A minibinder for an SCP2 domain-containing protein from Actinomycetes

The target was an SCP2 domain-containing protein, possibly a single domain of it: MTTPVLSPEWMQTYGELWNNTEATRQGLKKLSMVIEYRLAEDESRAGQIQVVLGEVVRAGAPADGVKPEFVLTANTDTWQRLGLGELPAAKAMVTREVKFRGPMAVAMANLPSLEAAMKMMGQIDGTDWSV

The starting design was a 68-residue minibinder: EEEEEDDDDFFSFSPTPAVDKIFESFQKRYDYYLEKNGPNSEASKKISVRLFKIFVRELRKAEREEAQ

Predicted structure:
């Protein structure tokens, strides 16, 4: 009854939650981008979402030939602390607890959406955080 | 195994009490303006970027003063 974090099934649940969360769906409604999340312990364990005008239209494994505009990499402990709201995203990025690649100004302009997206990781029941 | 394309060229501040204090100042101002203007307003988006730039500038200043 557990689902590996960032697995294709886990990412589908994440995308559904995103689409039902005002801070992400409405907060990013003018933006389209591909976002990839990775585990620092094993970066081949990655999940990807495609956002079109705020809505996740694809969620799963990284798609062949698609370059994400944003890549966020952290170890499982960090992802859990972000998901629990125990670690603010802006602080995590400046200390490199989250390794961030992408347009920082876009991320910071939409910080409430970023925080909501991080907290969603802690809202998926039955997450298997083992690496 | 190491991914090294531009990993370190943006930010890499140690989590010190000075960083925590500077972050707390950023957080308080950020929360104030977010509450005042709403989280999705263009005013909030512009202010958030400005506050973050100030936050990073303050972190760099503190790091320089310690790394003599």
């Amino acid at each position: 009854m557990t689902t590996p974090v960032l697995s294709p099934e886990w990412m589908q649940t994440y995308g559904e939650l995103w689409n039902n969360t005002e801070a992400t769906r409405q907060g990013l409604k003018k933006l389209s981008m591909v976002i990839e999340y990775r585990l620092a312990e094993d970066e081949s364990r990655a999940g990807q979402i495609q956002v079109v005008l705020g809505e996740v239209v694809r969620a799963g494994a990284p798609a062949d030939g698609v370059k994400p505009e944003f890549v966020l990499t952290a170890n499982t402990d960090t992802w859990q602390r972000l998901g629990l709201g125990e670690l603010p995203a802006a602080k995590a990025m400046v200390t490199r607890e989250v390794k961030f690649r992408g347009p920082m100004a876009v991320a910071m302009a939409n910080l409430p959406s970023l925080e909501a997206a991080m907290k969603m990781m802690g809202q998926i029941d039955g997450t298997d955080w083992s690496v | 195994e190491e991914e090294e394309e531009d990993d370190d060229d943006f930010f890499s501040f140690s989590p010190t009490p000075a960083v925590d204090k500077i972050f707390e100042s950023f957080q308080k101002r950020y929360d104030y303006y977010l509450e005042k203007n709403g989280p999705n307003s263009e005013a909030s988006k512009k202010i958030s970027v400005r506050l973050f730039k100030i936050f990073v500038r303050e972190l760099r200043k503190a790091e320089r003063e310690e790394a003599q």

The site was mostly helical. The binder's leading loop lay along target V94 and R96, its first helix ran past target P88, A90, K91, L111 and P112, and its second covered target V94, M104, M108 and A109. All structures and binding outcomes here were predicted by computer, and none was measured. Each round mutated the best binder so far, the incumbent.

We began with F26M and L59D. Binder F26 had rested on target A90, and L59 on target V94. Predicted engagement of the target waned sharply, and no reliable pose emerged. A charge beside a hydrophobic valine may have been costly, as may the missing ring, but the two could not be separated.

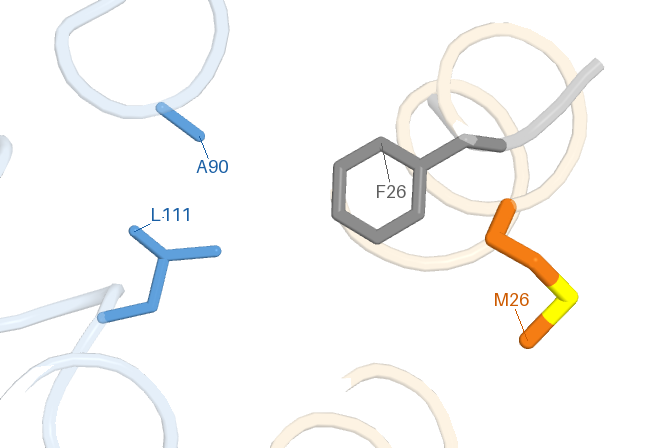
F26M near target A90 and L111, with the old side chain gray, the new one orange and target residues blue. Here and below, any dashes link polar atoms that lie close in one sampled model; only those that persist from model to model count as bonds in the text.

Round two brought F10E, Y30R and N40Y. Binder F10 had no lasting contact, Y30 lay on target L111 and P112, and N40 grazed target G27. The predicted effect on binding was favorable, and this became the incumbent. Y40 spread over target A23, Q26 and G27, R30 kept L111, and E10 stayed free. Binder K45 also gained a hydrogen bond to the G27 backbone. The ring's broader footprint plausibly helped, though no mutation was tested alone.

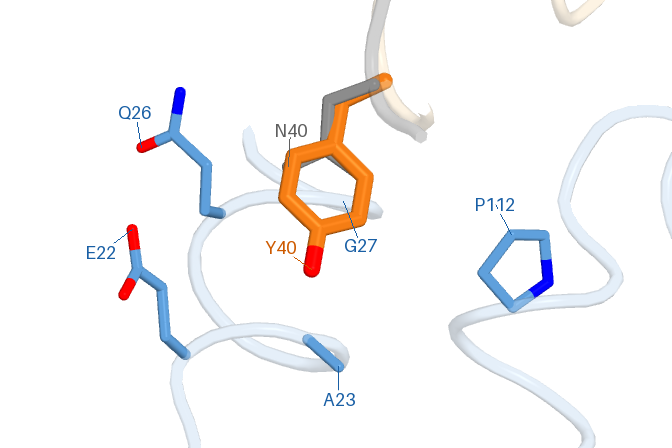
N40Y beside target A23, Q26 and G27.

Let's talk about D20E, R30Q and L59A. Binder D20 had formed a salt bridge with target K91, R30 leaned on target L111, and L59 on target V94. Together they hurt predicted binding. E20 kept the bridge, but Q30 only brushed target M108 and L111, and A59 lost V94. Shortening those two side chains probably gave up useful nonpolar contact.

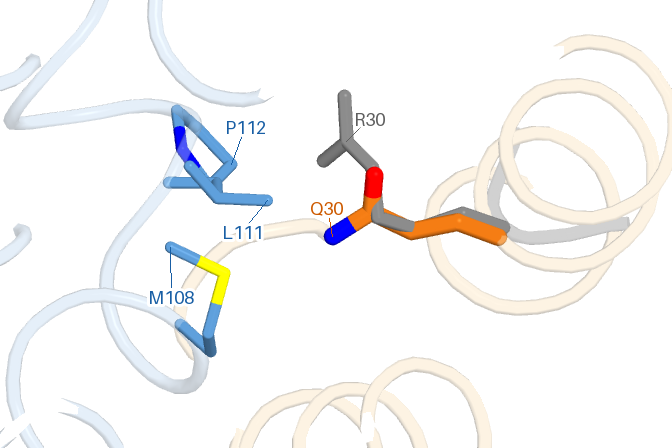
R30Q near target M108, L111 and P112.

Next came F13Y, F26W and L34Y. Binder F13 had touched target V94 and shared a backbone hydrogen bond with it, while F26 now lay on target L111 and L34 on target P112. The variant showed a large loss in predicted affinity. All three larger residues kept their partners, and W26 added target A90, but the backbone bond at position 13 disappeared. The extra bulk may have disturbed the loop's alignment.

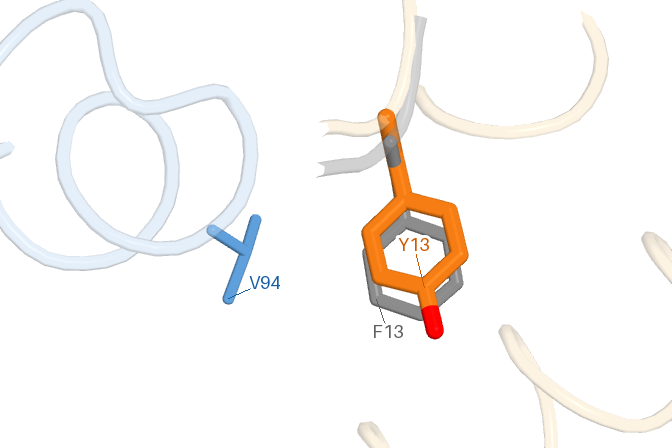
F13Y beside target V94.

Round five made E5K and D31E, at two binder positions without lasting target contact. Predicted engagement intensified, and the variant became the incumbent. Neither new residue settled on the target, although binder F23 picked up target A90. The contacts offered little explanation for the gain.

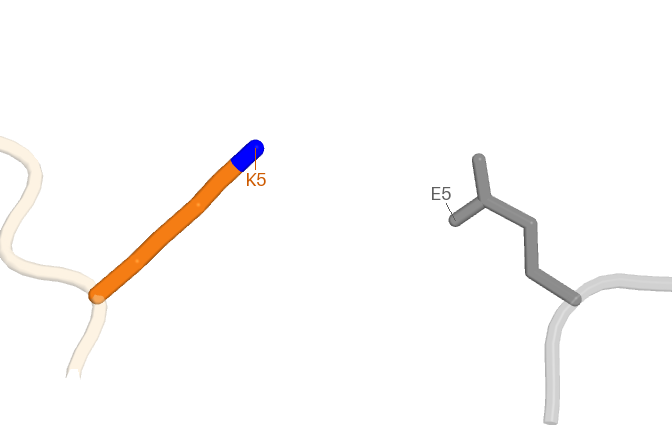
E5K, with the old binder laid onto the new pose and no target residue close enough to draw.

Then came S12T, R30F and K45L. Binder S12 had rested on target R96, and R30 on target L111. K45 lay against target A109 and hydrogen-bonded to target N110 and the G27 backbone. The computed effect on binding was strongly unfavorable, with no dependable pose. Leucine has no amino group to make lysine's bonds, which suggested one cause among three mutations.

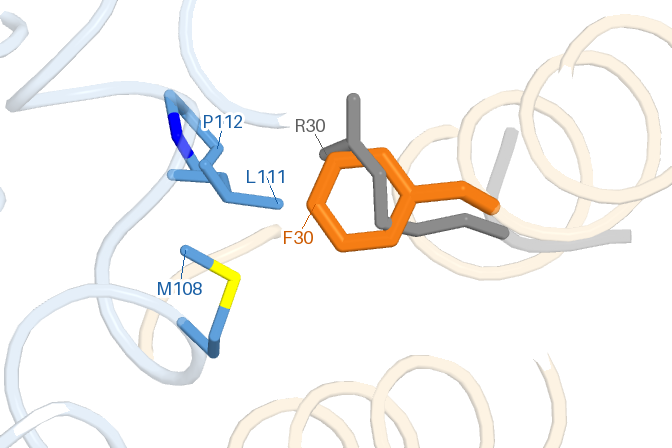
R30F laid onto the earlier design's pose, near target M108, L111 and P112.

Consider Y40W with K45Y. Binder Y40 had by now covered target E22, A23, Q26 and G27, while K45 bonded to target G27 and N110. This pair hurt predicted binding badly. W40 traded E22 for target P112, and Y45 kept target A109 but made neither hydrogen bond. Again, the lysine's polar tip seemed to supply something that packing could not replace.

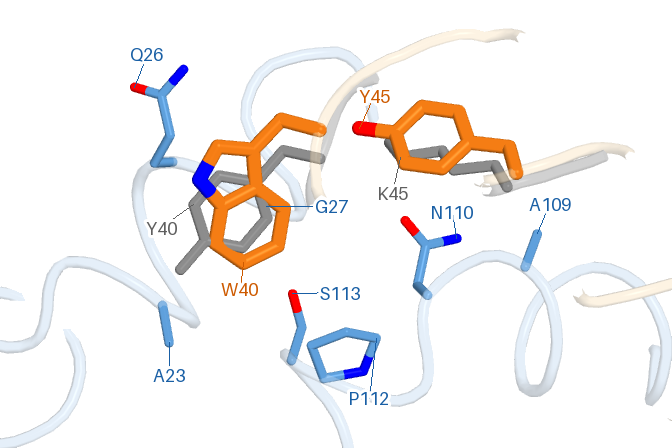
Y40W and K45Y among target A23, Q26, G27, A109, N110 and P112.

Round eight combined F13S, Y40F and L59Y. Binder F13 and L59 had both touched target V94, and Y40 lay across the target's E22 to G27 patch. The result was a loss in predicted affinity. The pose shifted: S13 left the target, binder F11 and S12 lost their contacts, and F40 kept only A23 and G27. Y59 reached target V94 and T95, and other contacts appeared, apparently without making up the deficit. The F13 ring may have been holding the loop in place.

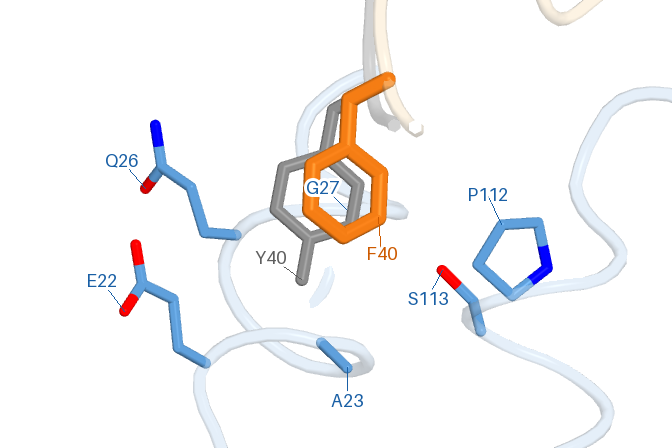
Y40F near target E22, A23, Q26 and G27.

We turned to F23D, S48N and L59V. Binder F23 had sat against target P88, A90 and K91, S48 skimmed target M108 and A109, and L59 met target V94. Modelled engagement fell steeply, and no trustworthy pose was found. Putting a small charged group where a ring had covered proline, alanine and a lysine's carbon chain was a likely contributor.

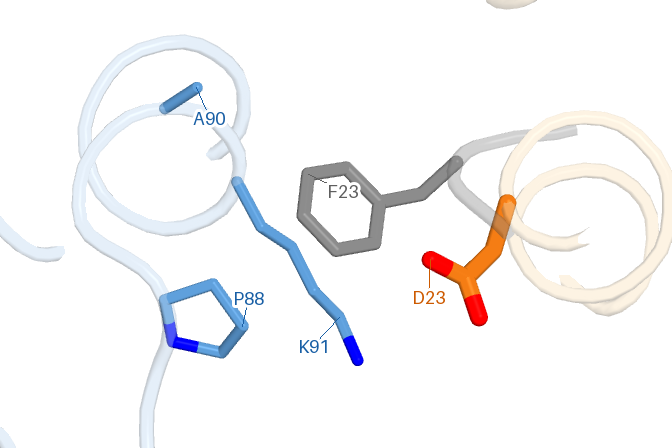
F23D laid onto the earlier design's pose, near target P88, A90 and K91.

Round ten paired F11H with F23W. Binder F11 had lain on target V94 and M104, and F23 on target P88, A90 and K91. The predicted effect on binding was unfavorable. W23 preserved its partners, whereas H11 lost both and merely grazed target R96. A polar ring probably suited that hydrophobic patch poorly, though tryptophan's bulk could also have mattered.

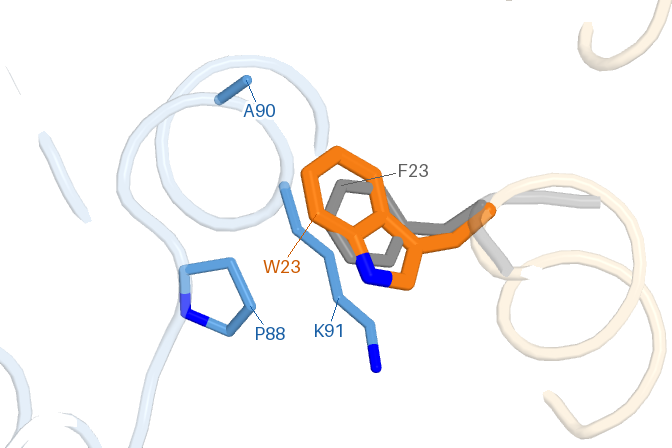
F23W against target P88, A90 and K91.

Now take D8Q, Y40M and K45F. Binder D8 had only brushed target R96, while Y40 and K45 met the target around G27. These mutations hurt predicted binding severely. Q8 made extensive contacts, including hydrogen bonds to the backbone of target M93, V98 and F100. But M40 kept only target A23, F45 touched G27 without lysine's bonds, and binder F23, V49 and F52 each lost a partner. New contacts on the loop seemingly could not offset a looser fit elsewhere.

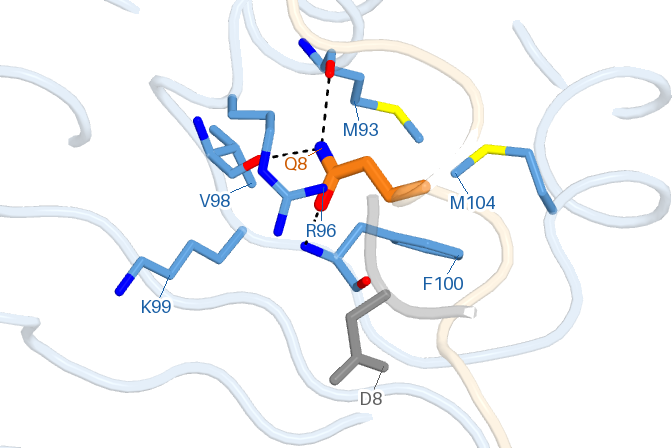
D8Q near target M93, R96, V98 and F100, with the old binder laid onto the new pose.

Round twelve tried Y40H and E42R. Binder Y40 had covered the target's E22 to G27 patch, and E42 barely reached target K30. There was essentially no change in predicted affinity, so the incumbent stayed. H40 retained A23 and G27, and R42 made no lasting contact. A smaller ring seemed adequate here, suggesting that reduced coverage at position 40 had not by itself caused the earlier losses.

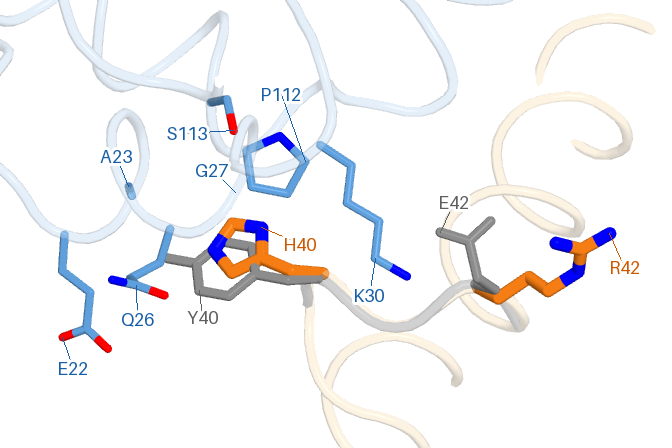
Y40H and E42R near target A23, Q26, G27 and K30.

Next were F13I, F23Y and V56Y. Binder F13 had its backbone bond and packing with target V94, F23 lay on target P88, A90 and K91, and V56 skimmed V94. Predicted engagement waned greatly. Y56 settled on V94, but Y23 lost A90, I13 only grazed target T95, and binder S12 let go of target R96. Like tyrosine and serine, isoleucine came without the backbone bond, suggesting that phenylalanine positioned this loop best.

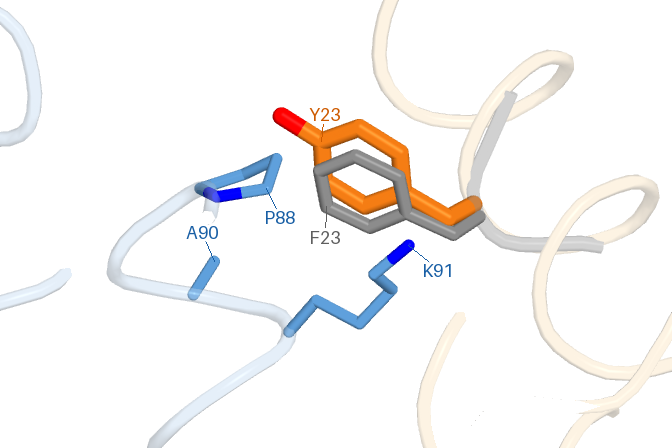
F23Y near target P88, A90 and K91.

Round fourteen introduced E4D, F11L and V19F. Binder E4 and V19 had no lasting contacts, while F11 lay on target V94 and M104. The computed effect on binding was favorable, making this the incumbent. F19 reached target K91, V94 and T95, L11 kept only V94, and D4 stayed free. Binder L59 lost its contact with V94. The new ring plausibly filled space that valine could not reach, although it was never tested alone.

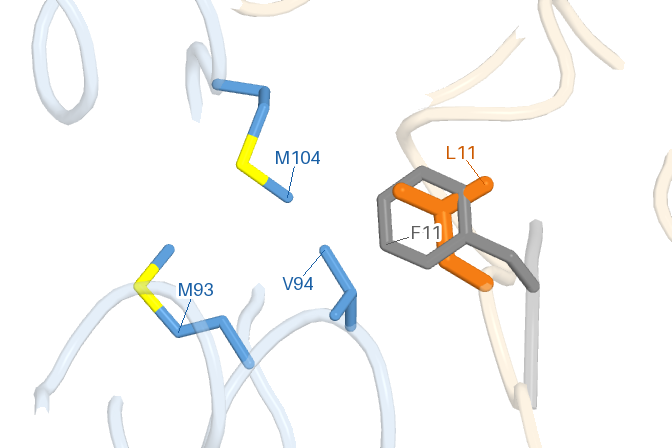
F11L beside target M93, V94 and M104.

Let's look at L11Y, R30A and E42Q. Binder L11 had touched target V94, R30 lay on target L111, and E42 now formed a salt bridge with target K30. The set hurt predicted binding badly, leaving no credible pose. It added a polar group by V94, removed the reach to L111 and neutralized the bridging acid, and any of these might have contributed.

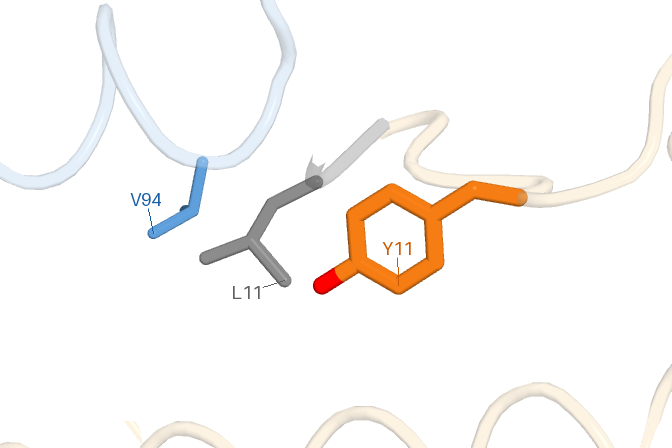
L11Y laid onto the earlier design's pose, beside target V94.

Round sixteen made D9G, R30M and E42D. Binder D9 had no lasting contact, R30 rested on target L111, and E42 paired with target K30. Predicted affinity was about unchanged, and the incumbent stayed. G9 remained free, M30 kept L111, and D42 kept the salt bridge. Methionine's success at holding that contact suggested that arginine's long chain mattered more than its charge.

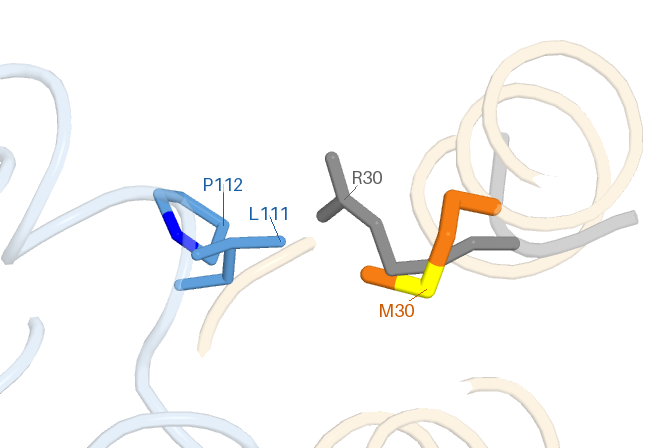
R30M near target L111 and P112.

The best design overall came from round fourteen and carried E4D, E5K, F10E, F11L, V19F, Y30R, D31E and N40Y. It had a confidently modelled interface and was predicted to bind far better than the start.

Its sequence was: EEEDKDDDDELSFSPTPAFDKIFESFQKRREYYLEKNGPYSEASKKISVRLFKIFVRELRKAEREEAQ

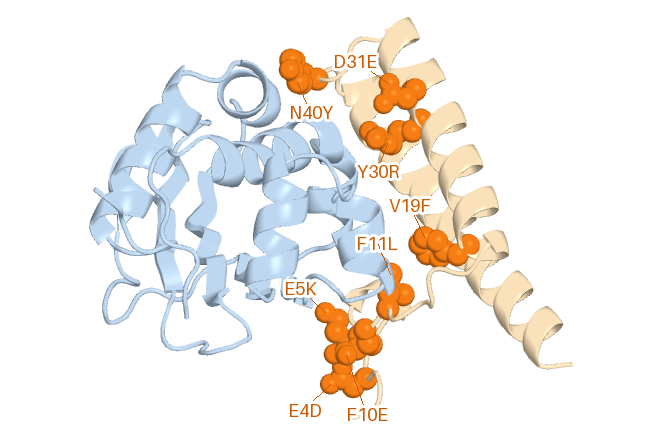
The final complex, with the target pale blue, the binder pale orange and side chains that differ from the start as orange spheres.

So what did this target want? The predictions favored hydrophobic cover around target V94, supplied by binder L11, F13, F19, F52 and F55, with backbone hydrogen bonds from S12 and F13. Binder F52 and V49 extended that cover over target M104, A105, M108 and A109. Phenylalanine was preferred at binder 23, against target P88, A90 and K91, and at binder 26, against target L111. Binder 30 appeared to suit a long, flexible arginine or methionine, and binder 40 a tyrosine or histidine over target A23 and G27.

Among polar contacts, the predictions favored lysine at binder 45, bonding to target G27 and N110, and an acid at binder 20, facing target K91. An acid at 42 could pair with target K30, though it had been dispensable in an earlier design. They argued against replacing F13, F23 or K45, putting polar rings at 11, shortening 30, or adding bulk merely to gain contacts. Since mutations always came in groups, each of these preferences remains an inference.